User: The target is ribosomal RNA large subunit methyltransferase H from Bacteroidota: MRITLLYTGKTKKDFVKEGIQTYSERISRYIPFKIVEIPDPKYAGKQSEAVMKEKEAELILKYLSKDDLVVILDARGRMISSEQFAEYIEEKAVSSTRHLIFIIGGAYGFNDRIYNRADDIISLSKMTFSHQITRIVFLEQLYRAFSIIRGEPYHHG

The starting binder is: SREEELREQLRRLFALLGPDIAEELIRRFGFSPEELASIVFQARIARNAFGMTPEQVLEMFRESR

A model of the two together, with the target as the first chain:
Amino acid sequence: MRITLLYTGKTKKDFVKEGIQTYSERISRYIPFKIVEIPDPKYAGKQSEAVMKEKEAELILKYLSKDDLVVILDARGRMISSEQFAEYIEEKAVSSTRHLIFIIGGAYGFNDRIYNRADDIISLSKMTFSHQITRIVFLEQLYRAFSIIRGEPYHHG
Amino acid sequence: SREEELREQLRRLFALLGPDIAEELIRRFGFSPEELASIVFQARIARNAFGMTPEQVLEMFRESR
């Protein structure tokens, strides 16, 4: 199995970029892992939220293959613990999943096309604050999940 | 109790970020136990896992949506 984290919008802050790289390297020691950053759609003026969601959905869907297992991170998803996330990753690994894709939305969130494509919806936090902090939370929680699976020292409870 | 949980989350937030940054986040996002617990969870990851300063944590939260 290989894992991809896909999100829309570039990481702008250097201290965030460094942290993303560090955790990507740590995760890659356990499993084939990559990050896909989809640039925000360009526009000439103000666009409605619905139009921006549709443009973002088109960019996301172009990346996806029919056989990908697609999991979106959304506050409306079922809330899972670090231990439950570890169990989730392990279950997908043994169930012949070839490519597991996690998607973090942009500032506008997802439209119905993305929700209809998703095979699952999960939440790592009850509150959605910022898409950039959601990225670092996901990376830390994914690394923690592998530490739990392997019985290695990292997780604190 | 809800009051004990609120006090505990406030204590953790102030320990992670110091009074100035913690007060700014409370003012921006509110004072419910659920909101504070979520802020504390995410701030702990930013501080402890990613080595961010309290000021950098504030920058991460200032980006809405």

Model: All structures and binding changes here are computed predictions, not laboratory measurements.

User: What does p.Phe41Lys/p.Glu63Gln/p.Arg65Glu do to the binder?

Model: Phe41 touches target Gln141, Glu63 contacts target Lys13 and Gln132, and Arg65 only grazes the surface. The variant scores far below the start, with no reliable placement. Losing a ring and the Lys13 salt bridge may both matter.

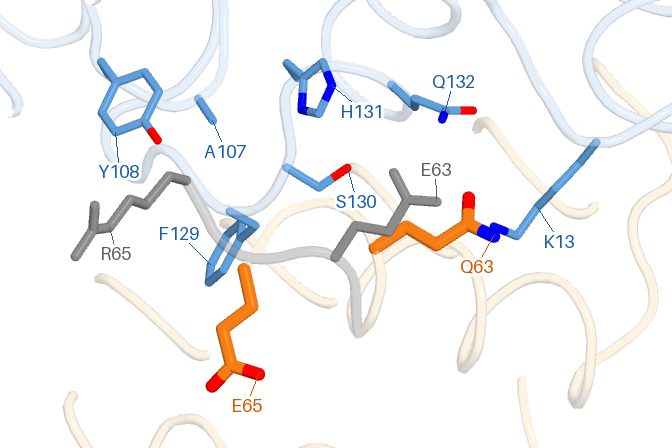
p.Arg65Glu/p.Glu63Gln overlaid on the parent pose near target Lys13 and Gln132, with old side chains gray, new ones orange and target residues blue. These views use one predicted model apiece and draw its polar contacts as dashes; a bond that most other predictions lack is treated as absent in the text.

User: What about p.Ala46Met?

Model: Ala46 brushes target Ile136. This variant is predicted to bind more tightly and becomes the parent sequence. Met46 reaches target Ile133, probably filling hydrophobic space. Binder Glu59 gains a salt bridge to target Lys13, although some packing elsewhere is lost.

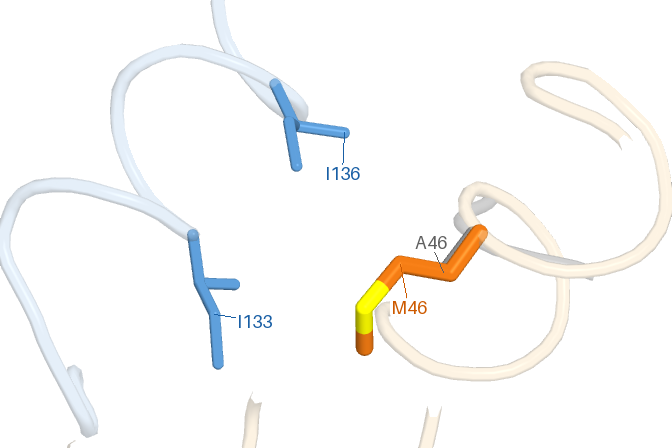
p.Ala46Met beside target Ile133 and Ile136.

User: And p.Gln56Glu/p.Met60Arg/p.Glu63Lys?

Model: Gln56 touches target Phe15, Met60 nestles among target Lys13, Phe15, Val16, Gln132 and Ile133, and Glu63 pairs with that lysine. The modelled interaction gets much weaker, leaving no dependable pose. Arg60 probably buries a charge, while Lys63 could repel the lysine.

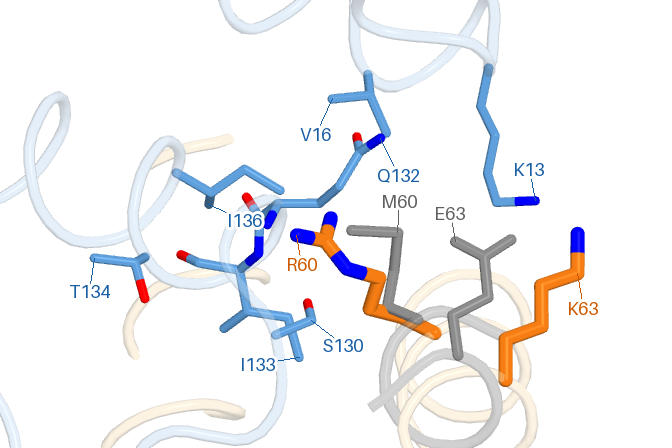
p.Met60Arg/p.Glu63Lys overlaid on the parent pose near target Lys13, Val16 and Ile133.

User: How does p.Ser38His/p.Phe50Val/p.Phe61Val fare?

Model: Ser38 contacts target Ser125 and Met127, Phe50 covers target Gly19, Tyr23 and Ile136, and Phe61 meets target Phe129 and Ile133. The combination is predicted to be harmful. His38 adds contacts, but Val50 keeps only Ile136 and Val61 only Phe129, suggesting valine is too small to replace these rings.

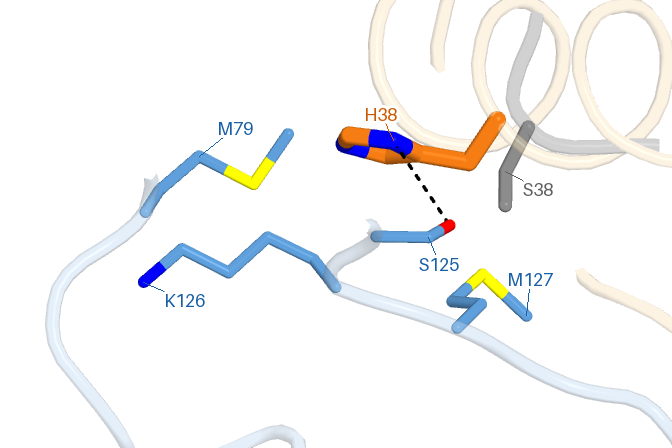
p.Ser38His with target Met79, Ser125, Lys126 and Met127.

User: What happens with p.Ile39Gly/p.Phe41Tyr?

Model: In binder helix 3, Ile39 rests against target Phe129, and Phe41 against target Val137 and Gln141. The variant is predicted to bind far more weakly and cannot be placed confidently. Glycine may remove packing and loosen the helix, though tyrosine's share is unknown.

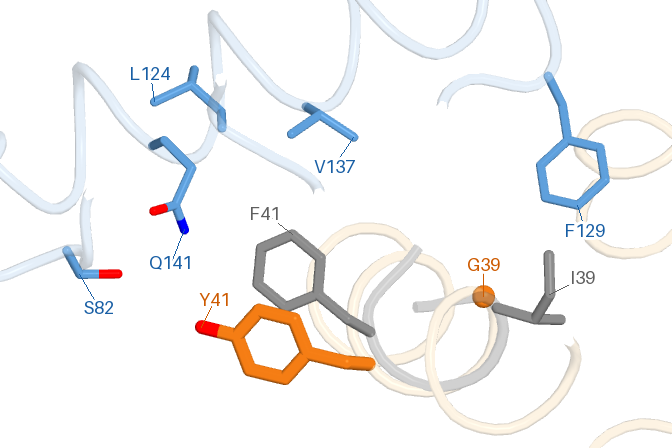
p.Ile39Gly/p.Phe41Tyr overlaid on the parent pose near target Phe129, Val137 and Gln141.

User: And p.Gln56His/p.Glu59Asp/p.Met60Ala?

Model: In binder helix 4, Gln56 touches target Phe15, Glu59 pairs with target Lys13, and Met60 spans the patch around target Val16 and Ile133. This scores below the parent sequence. His56 keeps its contact, but Asp59 loses the salt bridge and Ala60 retains only Ile133, so shorter reach likely hurts.

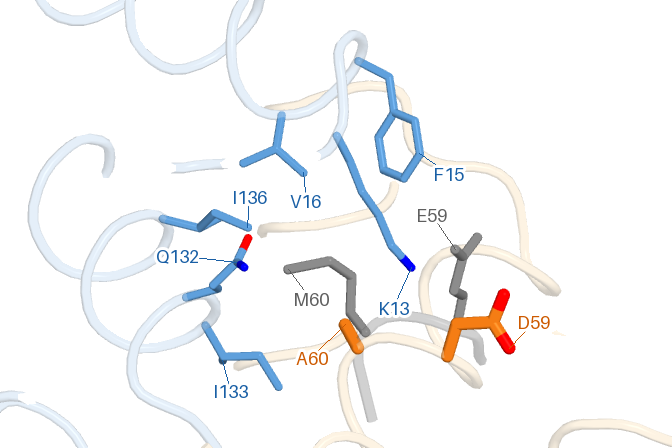
p.Glu59Asp/p.Met60Ala with target Lys13, Phe15, Val16 and Ile133.

User: What does p.Phe50Asp do?

Model: Phe50 lies across target Gly19, Tyr23 and Ile136. This substitution is predicted to be very harmful, and no trustworthy pose emerges. The largely nonpolar patch probably cannot accept a small, charged side chain in place of the ring.

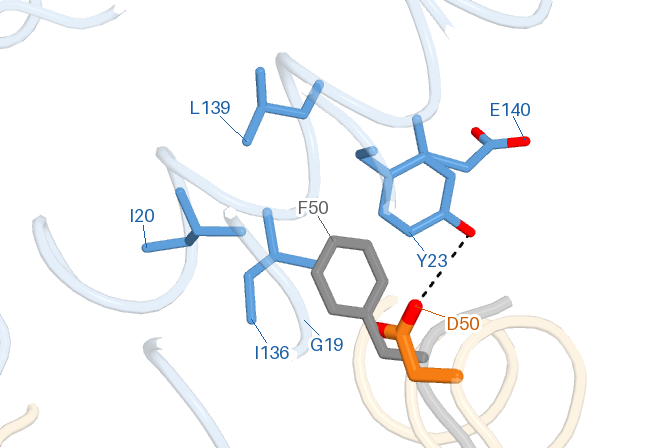
p.Phe50Asp near target Gly19, Tyr23 and Ile136.

User: How about p.Met60Leu/p.Phe61Tyr?

Model: Met60 sits against target Phe15, Val16 and their neighbours, and Phe61 against target Phe129 and Ile133. The modelled interaction gets stronger, and both substitutions enter the parent sequence. The new residues keep most contacts, while binder Met46 and Met52 now reach target Ile136. The hydrophobic cluster may fit more snugly, though neither substitution can be credited alone.

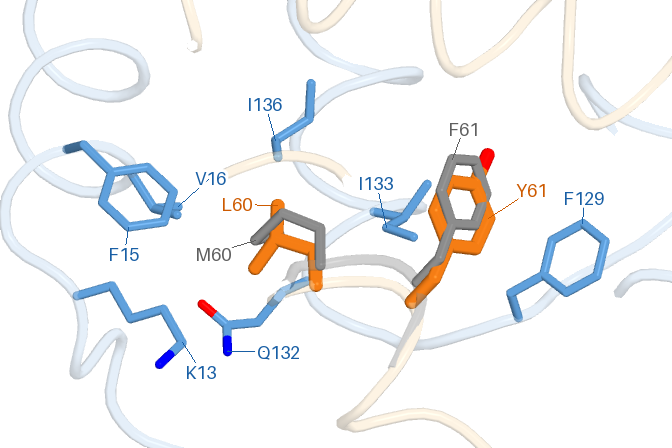
p.Met60Leu/p.Phe61Tyr with target Phe15, Val16, Phe129 and Ile133.

User: And p.Ser38Thr/p.Phe41Leu?

Model: Ser38 touches target Met127, and Phe41 reaches target Ser125, Val137 and Gln141. The variant is predicted to bind more weakly. Thr38 adds target Phe129, but Leu41 makes no lasting contact, suggesting the lost ring outweighs that gain.

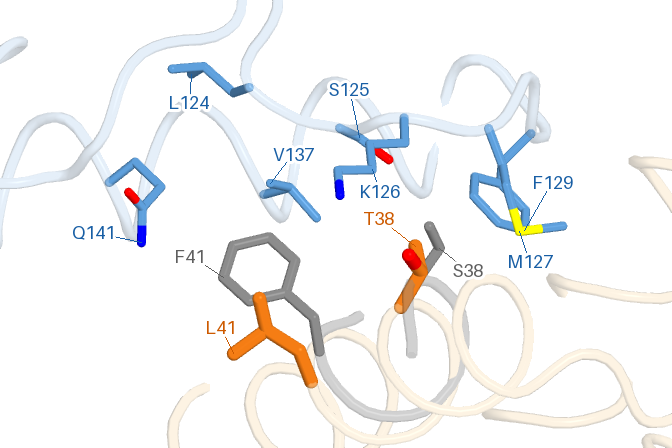
p.Ser38Thr/p.Phe41Leu near target Met127, Phe129, Val137 and Gln141.

User: What comes of p.Ser38Val/p.Tyr61Arg?

Model: Ser38 lies beside target Met127, and Tyr61 against target Phe129 and Ile133. This scores far below the parent sequence, with no credible placement. Arginine likely brings charge into a hydrophobic patch, and branched valine may suit the helix poorly.

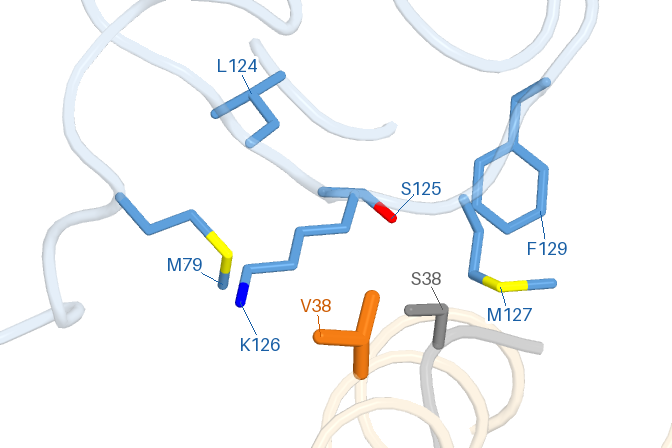
p.Ser38Val near target Ser125, Met127 and Phe129.

User: What about p.Phe41Ser/p.Asn48Leu/p.Glu59Trp?

Model: Phe41 meets target Ser125, Val137 and Gln141, Asn48 hydrogen-bonds through its backbone to target His156 and Gly157, and Glu59 contacts target Lys13 and Phe15. The modelled interaction gets weaker. Ser41 disengages, Leu48 leans on His156, and Trp59 touches Lys13 without the salt bridge. Lost packing and polar bonds could both contribute.

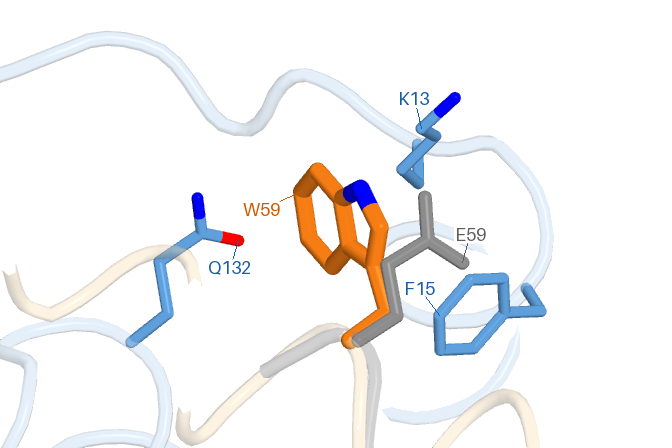
p.Glu59Trp with target Lys13, Phe15 and Gln132.

User: And p.Glu35Val/p.Met52Phe/p.Glu63Asp?

Model: Glu35 touches target Met127, Met52 in a binder loop meets target Phe15, Val16 and Ile136, and Glu63 bonds with target Lys13 and Gln132. The combination is predicted to be helpful and becomes the parent sequence. Val35 only skims Met127, Phe52 contacts Phe15 and Ile136, and Asp63 keeps just the Gln132 hydrogen bond. Aromatic packing might help, but these reduced contacts do not explain the gain.

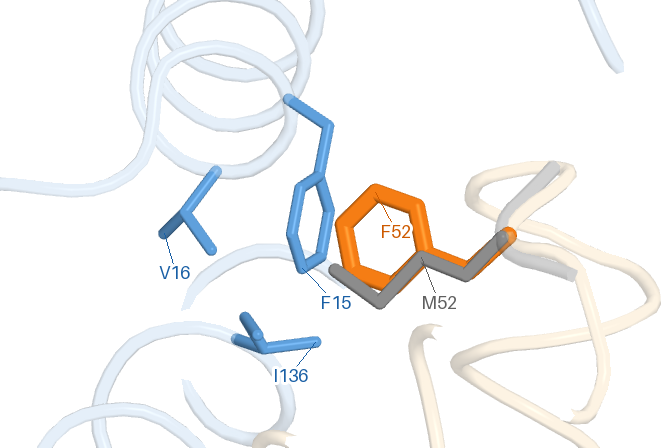
p.Met52Phe with target Phe15, Val16 and Ile136.

User: How does p.Glu23Asp/p.Phe41Trp/p.Ala49Gly fare?

Model: Binder Glu23 has no stable target partner, Phe41 touches target Val137 and Gln141, and Ala49's backbone hydrogen-bonds to target Tyr23. The variant scores about level, so the parent sequence stays. Asp23 remains uninvolved, Trp41 adds target Ser125, and Gly49 keeps the bond, apparently preserving what matters.

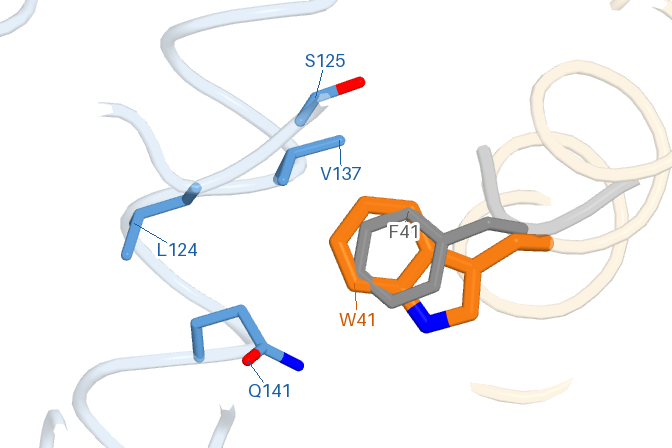
p.Phe41Trp with target Ser125, Val137 and Gln141.

User: What about p.Leu6Ala/p.Ser64Ala?

Model: Neither Leu6, in binder helix 1, nor Ser64, in its tail, consistently touches the target. The pair is predicted to be harmless but is not kept. Both alanines also stay clear, which probably explains the result.

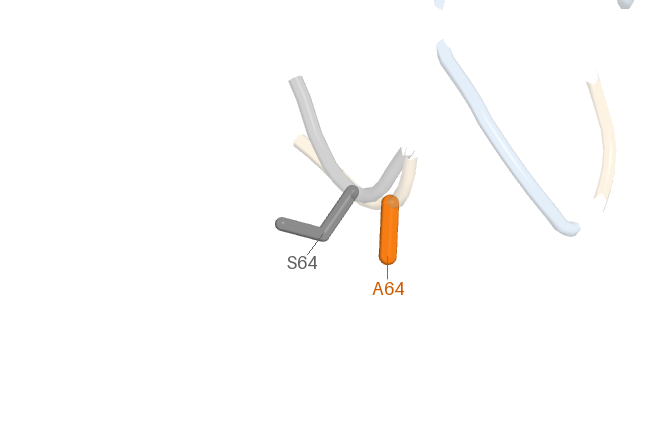
p.Ser64Ala, with no target residue close enough to draw.

User: And p.Phe29Tyr/p.Phe52Glu/p.Tyr61Thr?

Model: Phe29 and Tyr61 both touch target Phe129, while Phe52 meets target Phe15 and Ile136. The variant is predicted to bind much more weakly, and its placement is uncertain. Removing two rings and adding charge probably disrupts the hydrophobic face.

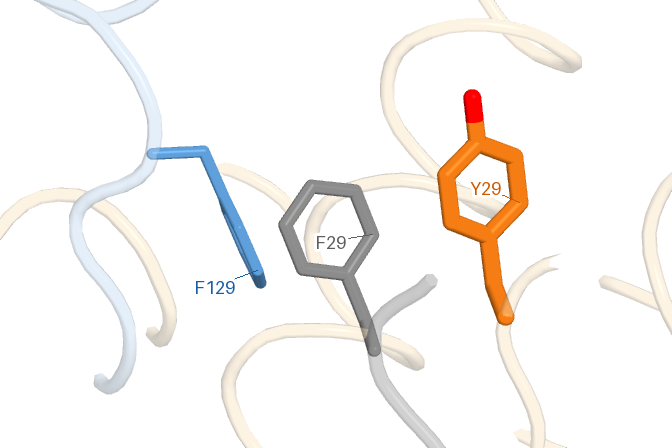
p.Phe29Tyr overlaid on the parent pose beside target Phe129.

User: What does p.Arg28Leu/p.Ala49Gly do?

Model: Arg28, in binder helix 2, has no persistent target contact, and Ala49 hydrogen-bonds to target Tyr23. The modelled interaction is essentially unchanged, and the parent sequence stands. Leu28 stays uninvolved and Gly49 retains the bond, presumably because it needs only backbone.

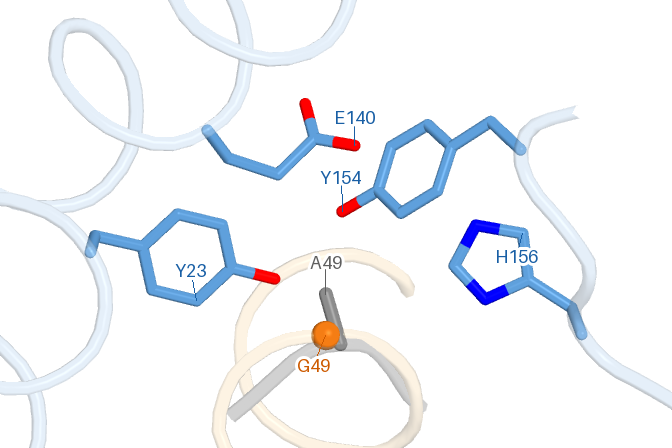
p.Ala49Gly near target Tyr23, Glu140 and His156.

User: Which design is best overall, and what does this target want?

Model: The design carrying p.Glu35Val/p.Ala46Met/p.Met52Phe/p.Met60Leu/p.Phe61Tyr/p.Glu63Asp scores far above the start: SREEELREQLRRLFALLGPDIAEELIRRFGFSPEVLASIVFQARIMRNAFGFTPEQVLELYRDSR

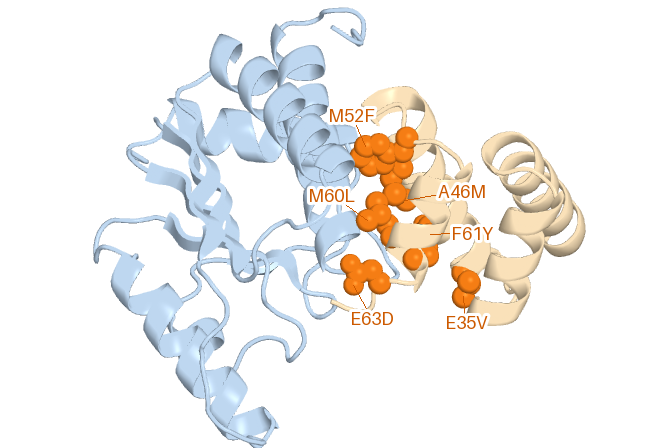
The final complex, with the target pale blue, the binder pale orange and side chains that differ from the start as orange spheres.

The predictions favor a broad hydrophobic face. The clearest evidence supports binder Met46 against target Ile133, and Phe50 against target Tyr23 and Ile136. Combined substitutions suggest Phe or Trp at binder position 41, Leu60 and Phe52 beside target Phe15, and an aromatic residue at 61, joining Phe29 and Ile39 around target Phe129.

Among polar contacts, the best model keeps binder Glu59 paired with target Lys13, and binder Gln42, never varied, hydrogen-bonded to target Ser125 and the Met127 backbone. The predictions argue against aspartate at binder position 50 and, less directly, against charged or much smaller side chains at 41, 52, 60 and 61, or glycine at 39.